User: The target is a DUF924 domain-containing protein from Alphaproteobacteria.

Target sequence: MDPTAYTPEMVLDFWFPDTGHETSVETHGAWIDERMRGGMDAAIIERFGDLTLAGARGLLDHWAETPRGRLALVIVLDQFPRSLWRDTPMAYGQDIKAARLSLEAIETGEADTLPPWESFFYSVSVYHCEGPQHLKRLEDLVAFNERLIALYPEALSDFTEGFRRQTAWGREIIRAYGRHPHRNAILGRTSTPEEEVYIAKGEFPHTSKPDAEDAED

Starting minibinder: MELKLFLKYIKEQQLYRKYLIQAKKKASEEEVEEVEDMAENIELDDEEDIIKGYKKVIEKLKKLI

Modelled complex:
């Protein structure tokens, strides 16, 4: 396992290919769905398994010394574990570190220097992270999300309206339950009766149609 | 981070929730709110530090039970 075989640019070129995905709602929606619904799983397993393990072991922290390296590291810590270890506790095992890196980028203004579809993943990583002050973090994140939305082309307004709606729904889930209840079975957590009703509906924030049971975040 | 440490972190959160429910049955609303404020003020640090924070909160809850 040689982490020096990888660069931040390899991760960013993989996750953010220069395909013009941002030019229409249809192409941007397909790009997001592929990443958020497991469409990248096979490629991540084939190509980035060793890198994901290196990230989990804390061997990539120097990537965060630059804005490009920080974004790449957040992808490796937040997104790649969900693909490599889908439906296991390890899918979530790096969430705290990814959220801390993302919050720093937001707080220093570094996140405002990136294309909004890149810094979108800072918002996602903060949302993913269960733990102390989760609701407060999501409430504070509203201002950042609105800055991201303002940077999107008007052609993507249907996407940004969906993003606003999904983050508002996600805040309400955390306000109600203090965690992501759909993770309870995976994490060996006992659900409350209220959480059982919510889980049985099968619809969770940031799921996209048509296959909600494949969405883990 | 190691799977073992992550699972320990998850278990400490669950233990906090269990003791909080028990303390609400036995302690005053003011005593419980003080402990809930402690938990809300745990910093989002490394899992080891968060676990230490939850352990302190749990020890206070145990004294209320």
């Amino acid at each position: 396992m040689d982490p020096t075989a990888y660069t931040p640019e390899m991760v960013l070129d993989f996750w953010f290919p220069d395909t013009g995905h941002e030019t229409s709602v249809e192409t941007h929606g397909a790009w997001i769905d592929e990443r958020m619904r497991g469409g990248m799983d096979a490629a991540i397993i084939e190509r980035f398994g060793d890198l994901t393990l290196a990230g989990a072991r804390g061997l990539l922290d120097h990537w965060a010394e630059t804005p490009r390296g920080r974004l790449a590291l957040v992808i490796v810590l937040d997104q790649f574990p969900r693909s490599l270890w889908r439906d296991t506790p390890m899918a979530y095992g790096q969430d705290i570190k990814a959220a801390r890196l993302s919050l720093e980028a937001i707080e220093t203004g570094e996140a405002d220097t990136l294309p909004p579809w890149e810094s979108f993943f800072y918002s996602v990583s903060v949302y993913h992270c269960e733990g102390p002050q989760h609701l407060k973090r999501l409430e504070d994140l509203v201002a950042f999300n609105e800055r991201l939305i303002a940077l999107y082309p008007e052609a993507l307004s249907d996407f940004t309206e969906g993003f606003r709606r999904q983050t508002a729904w996600g805040r309400e889930i955390i306000r109600a339950y203090g965690r992501h209840p759909h993770r309870n079975a995976i994490l060996g957590r006992t659900s409350t009766p209220e959480e059982e009703v919510y889980i049985a509906k099968g619809e969770f924030p940031h799921t996209s149609k048509p296959d909600a049971e494949d969405a883990e975040d | 981070m190691e799977l073992k440490l992550f699972l320990k972190y998850i278990k400490e959160q669950q233990l906090y929730r269990k003791y909080l429910i028990q303390a609400k049955k036995k302690a005053s609303e003011e005593e419980v709110e003080e402990v809930e404020d402690m938990a809300e003020n745990i910093e989002l640090d490394d899992e080891e530090d968060i676990i230490k924070g939850y352990k302190k909160v749990i020890e206070k809850l145990k004294k209320l039970i």

Reply: All structures here are predictions, as is every verdict on whether a mutation strengthens, weakens or maintains binding; nothing is measured.

User: What do F6Y and D46N do to the binder?

Reply: The variant is predicted to bind more tightly and becomes the baseline. In helix 1, Y6 keeps the phenylalanine's packing against target P89, Y92 and G93, but loses L187. Loop position 46 trades a faint contact with target R100 for one with I96. These contacts don't explain the gain, and neither mutation can be credited alone.

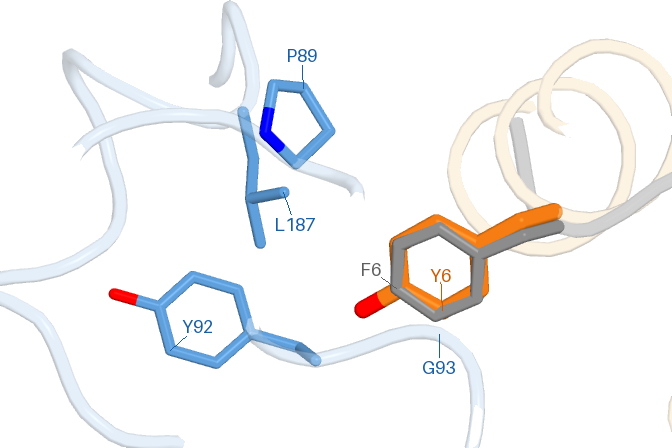
F6Y beside target P89, Y92, G93 and L187, with the old side chain gray, the new one orange and target residues blue. The close-ups each come from a single predicted structure, whose polar contacts are dashed; the text goes by what most predictions agree on, which may be fewer bonds.

User: What about Q14K, R17W and K18D, all in helix 1?

Reply: They bring a predicted gain and are carried forward. Binder R17 hydrogen-bonds to the target's Y177 backbone but sits near the positive R179. W17 instead lies against G178 and R179, plausibly replacing repulsion with aromatic packing. Position 14 gives up a hydrogen bond to target R179 and packs against G188 as well as R189, while D18 grazes T190. Their separate contributions are unknown.

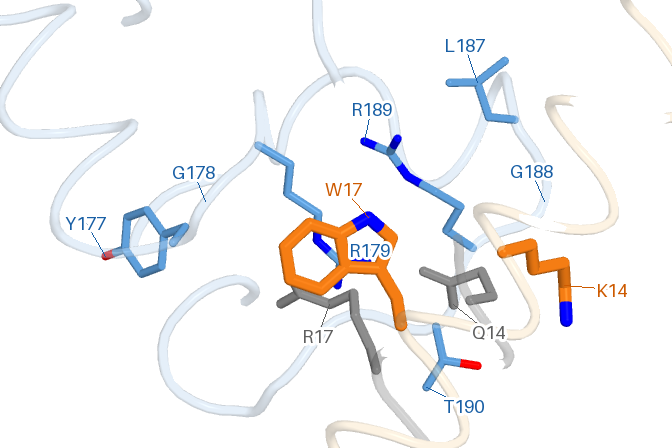
R17W and Q14K with target Y177, G178, R179, G188 and R189.

User: And M1H, W17E and D18L?

Reply: This variant is predicted to bind far more weakly, so the baseline stays. It has no reliable pose from which to read new contacts. Losing the tryptophan's packing on target G178 and R179 is a possible cause, even though glutamate complements arginine in charge, but the other mutations could contribute.

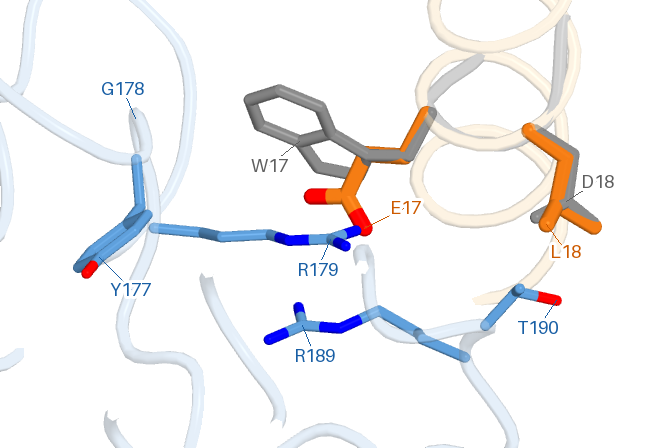
W17E and D18L laid onto the earlier design's pose, with target G178, R179 and T190.

User: How does L44Q, in the loop before helix 3, fare?

Reply: Predicted binding is essentially unchanged, and L44 stays. The leucine packs against target I96, R100 and R137. Glutamine keeps the main-chain hydrogen bond to R100, but shifts its packing to P132 and bonds to that proline's backbone. The polar contact may offset the lost packing.

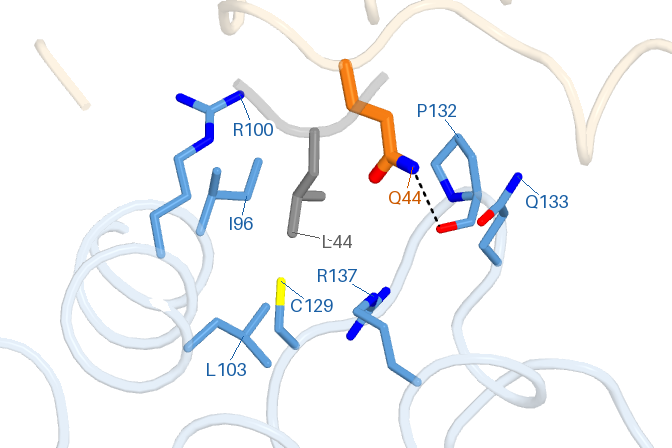
L44Q among target I96, R100, P132 and R137.

User: Suppose we combine Y6F, Q13E and D18A.

Reply: The result is a large predicted loss, and the set is dropped. No dependable pose emerges. In the baseline model, binder Y6 hydrogen-bonds to the target's P89 backbone, which a phenylalanine side chain cannot do, and Q13E would put a negative charge near target E130. Position 18 also loses an aspartate that brushes T190. Any of these might matter, though the starting design does dock with F6.

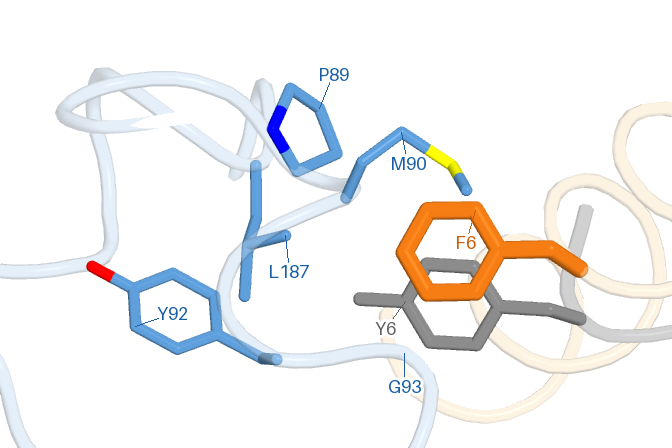
Y6F laid onto the earlier design's pose, with target P89, M90, Y92 and G93.

User: What does M1H do alone?

Reply: It makes no clear difference to predicted binding and isn't kept. Binder M1 bonds through its backbone to target G93 and Q94 and packs on I96, whereas H1 holds no lasting contact. The terminal contacts seem dispensable, which points to W17E, D18L or both in the earlier triple mutant.

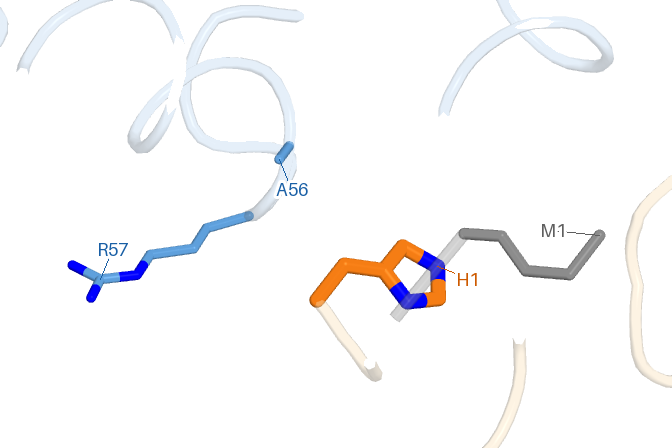
M1H near target A56 and R57, with the old binder laid onto the new pose.

User: What happens with E40D and E47K?

Reply: The complex is predicted to be about as stable, so the baseline stands. In helix 2, D40 preserves the glutamate's hydrogen bond to the target's Q133 backbone. In helix 3, K47 exchanges faint contacts with target I96 and R100 for a bond to the G93 backbone. Binder D45 gains a salt bridge to R100 while M1 loses contacts, so the changes may cancel.

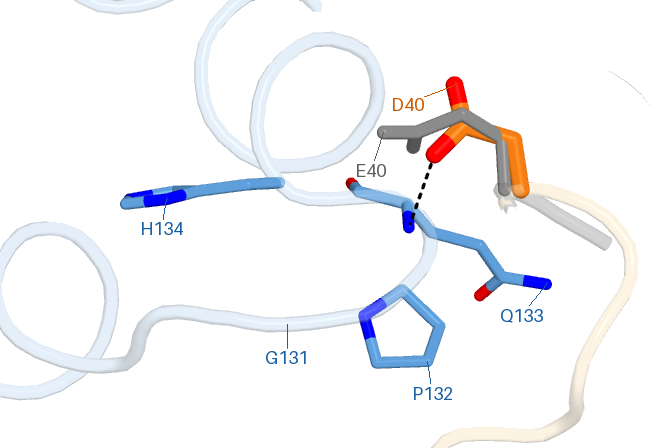
E40D beside target G131, P132, Q133 and H134.

User: How about E2T, Y6R and I50M?

Reply: Together they are predicted to destabilize the complex and are set aside. Binder R6 hydrogen-bonds to target Q94, but abandons the tyrosine's contacts with P89, M90 and Y92 and approaches the positive K97. That makes it the likeliest cause, though it isn't isolated. Near the binder's terminus, T2 gains a bond to the target's A56 backbone, and M50 in helix 3 retains packing on I96 and P132.

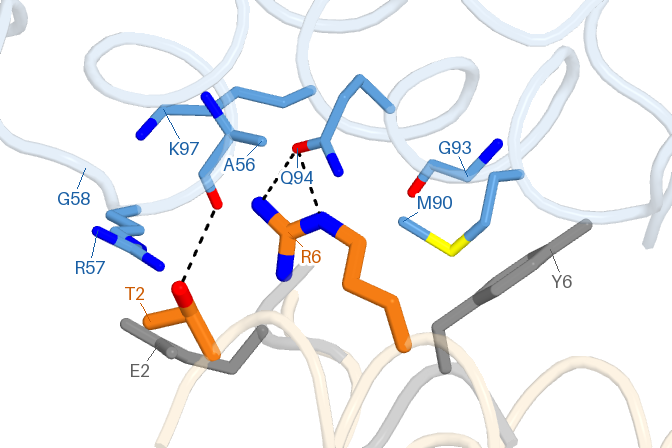
Y6R and E2T with target A56, M90, G93, Q94 and K97.

User: And Y9S with Y54F?

Reply: The pair is predicted to bind more weakly, so both tyrosines remain. Y9 in helix 1 packs against target I96 and bonds to the E130 backbone, while the short serine scarcely reaches I96. F54 in helix 3 still rests on target P132, so the missing bulk at position 9 is the more likely explanation.

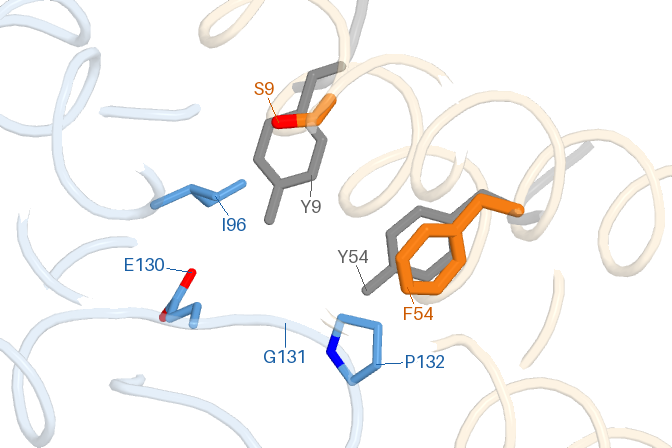
Y9S and Y54F with target I96, E130, G131 and P132.

User: What follows from E40K and D45E?

Reply: Predicted binding holds level, and neither is adopted. Binder K40 still bonds to target Q133, now backbone to backbone, which may be why the charge reversal is tolerated. Loop residue E45 only skims target I96 and R100, much as D45 skims R100.

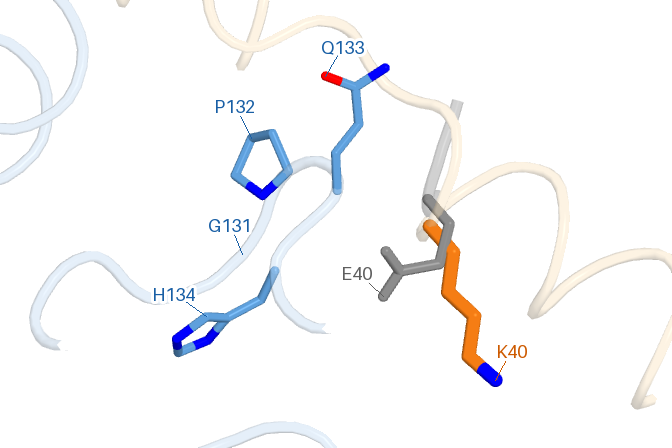
E40K next to target P132, Q133 and H134.

User: Does D18E change anything?

Reply: There is no appreciable predicted gain or loss, so D18 stays. Both acids make only glancing contact with target T190. Binder K14 picks up a hydrogen bond to the target's G188 backbone without evident benefit.

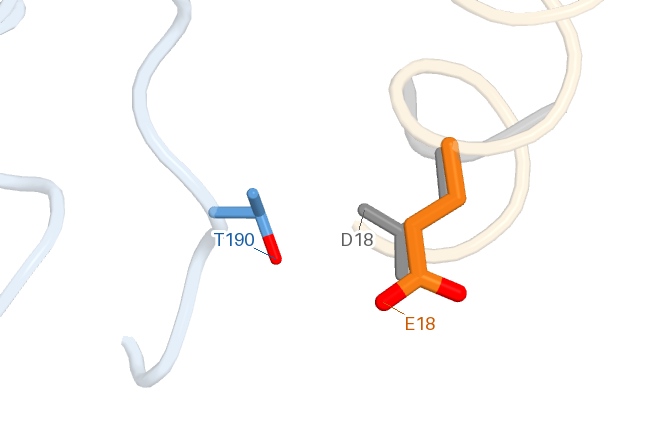
D18E beside target T190.

User: What about A39Y, in helix 2?

Reply: It is predicted to stabilize the complex and joins the baseline. The alanine hardly reaches target P132, whereas tyrosine packs against both G131 and P132. Glycine and proline offer surfaces that suit a flat ring, a likely source of the gain. Elsewhere, binder Q13 gains hydrogen bonds to target E130 and R189, and D18 to the T190 backbone, although Y9 loses its bond to E130.

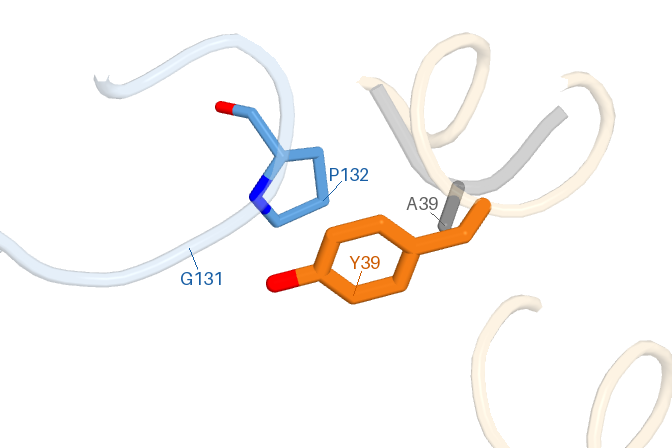
A39Y with target G131 and P132.

User: And E40N next door?

Reply: Binding is predicted to stay much the same, and E40 is retained. N40 keeps a hydrogen bond to the target's Q133 backbone, while giving up its own main-chain bond and the packing on P132. As in the other variants at position 40, contact with Q133 survives, so the charge appears unimportant.

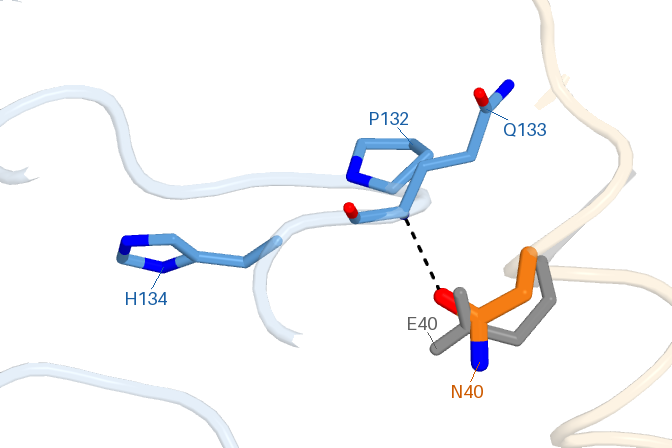
E40N near target P132, Q133 and H134.

User: How does Q13Y, in helix 1, compare?

Reply: It gives a predicted loss and is discarded. Binder Q13 hydrogen-bonds to target E130 and R189, while tyrosine only packs against them, and binder D18 loses its bonds to T190. An amide can both donate and accept hydrogen bonds, which probably suits these opposite charges better than a bulky ring.

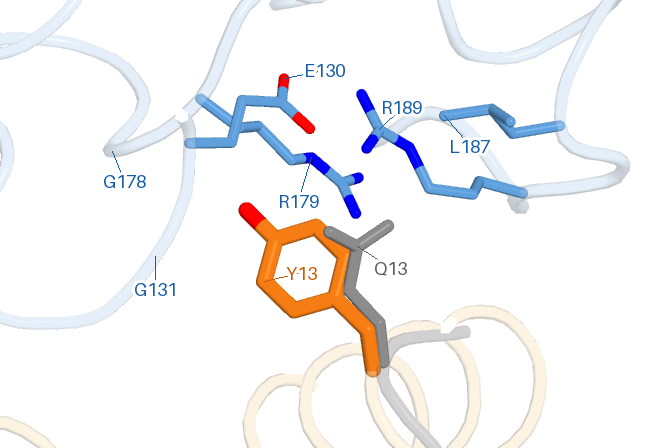
Q13Y with target E130, R179 and R189.

User: What does K55S do?

Reply: The prediction is effectively a tie, so K55 stays. Neither side chain at this helix 3 position makes sustained contact with the target.

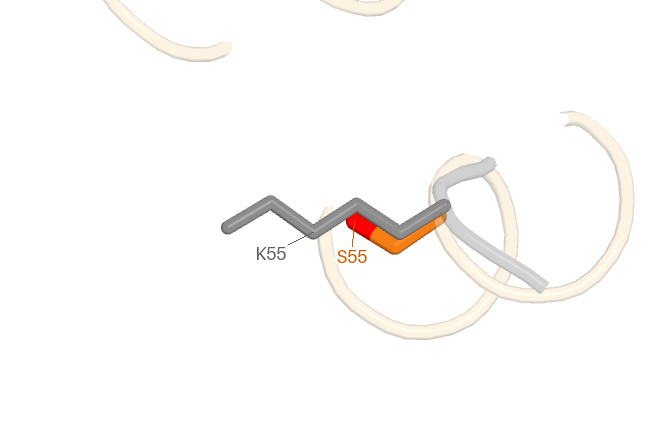
K55S, with no target residue close enough to be drawn.

User: Which design is best overall, and what does this target want?

Reply: The best carries F6Y, Q14K, R17W, K18D, A39Y and D46N, and is predicted to bind far more tightly than the start.

Final sequence: MELKLYLKYIKEQKLYWDYLIQAKKKASEEEVEEVEDMYENIELDNEEDIIKGYKKVIEKLKKLI

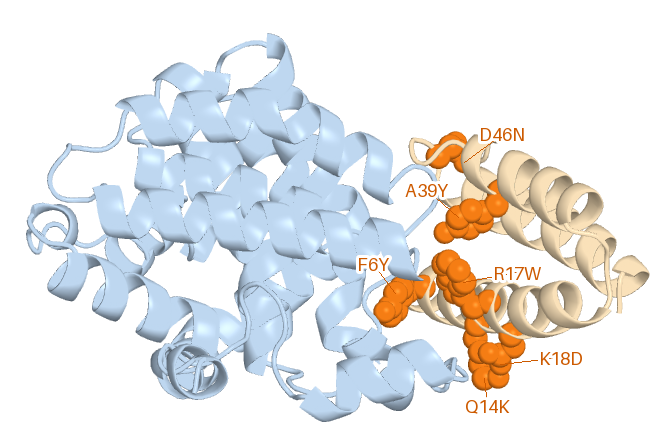
The whole final complex, with the target pale blue, the binder pale orange and side chains that differ from the start as orange spheres.

The predictions favor aromatic side chains on the binder where the target offers glycine, proline or other nonpolar surface: Y6 against P89, M90, Y92 and G93, Y9 against I96, W17 against G178 and R179, and Y39 against G131 and P132. Only Y39's benefit is shown in isolation. They also favor a neutral amide at binder position 13, bridging target E130 and R189, and retain K14 and D18 along the target's G188 to T190 loop. Binder positions 1, 40, 44 and 55 tolerate the replacements tried.

They argue against tyrosine at binder position 13 and, less certainly because mutations come in groups, against shrinking Y9, replacing W17 with a charged residue, or putting arginine at position 6 near target K97.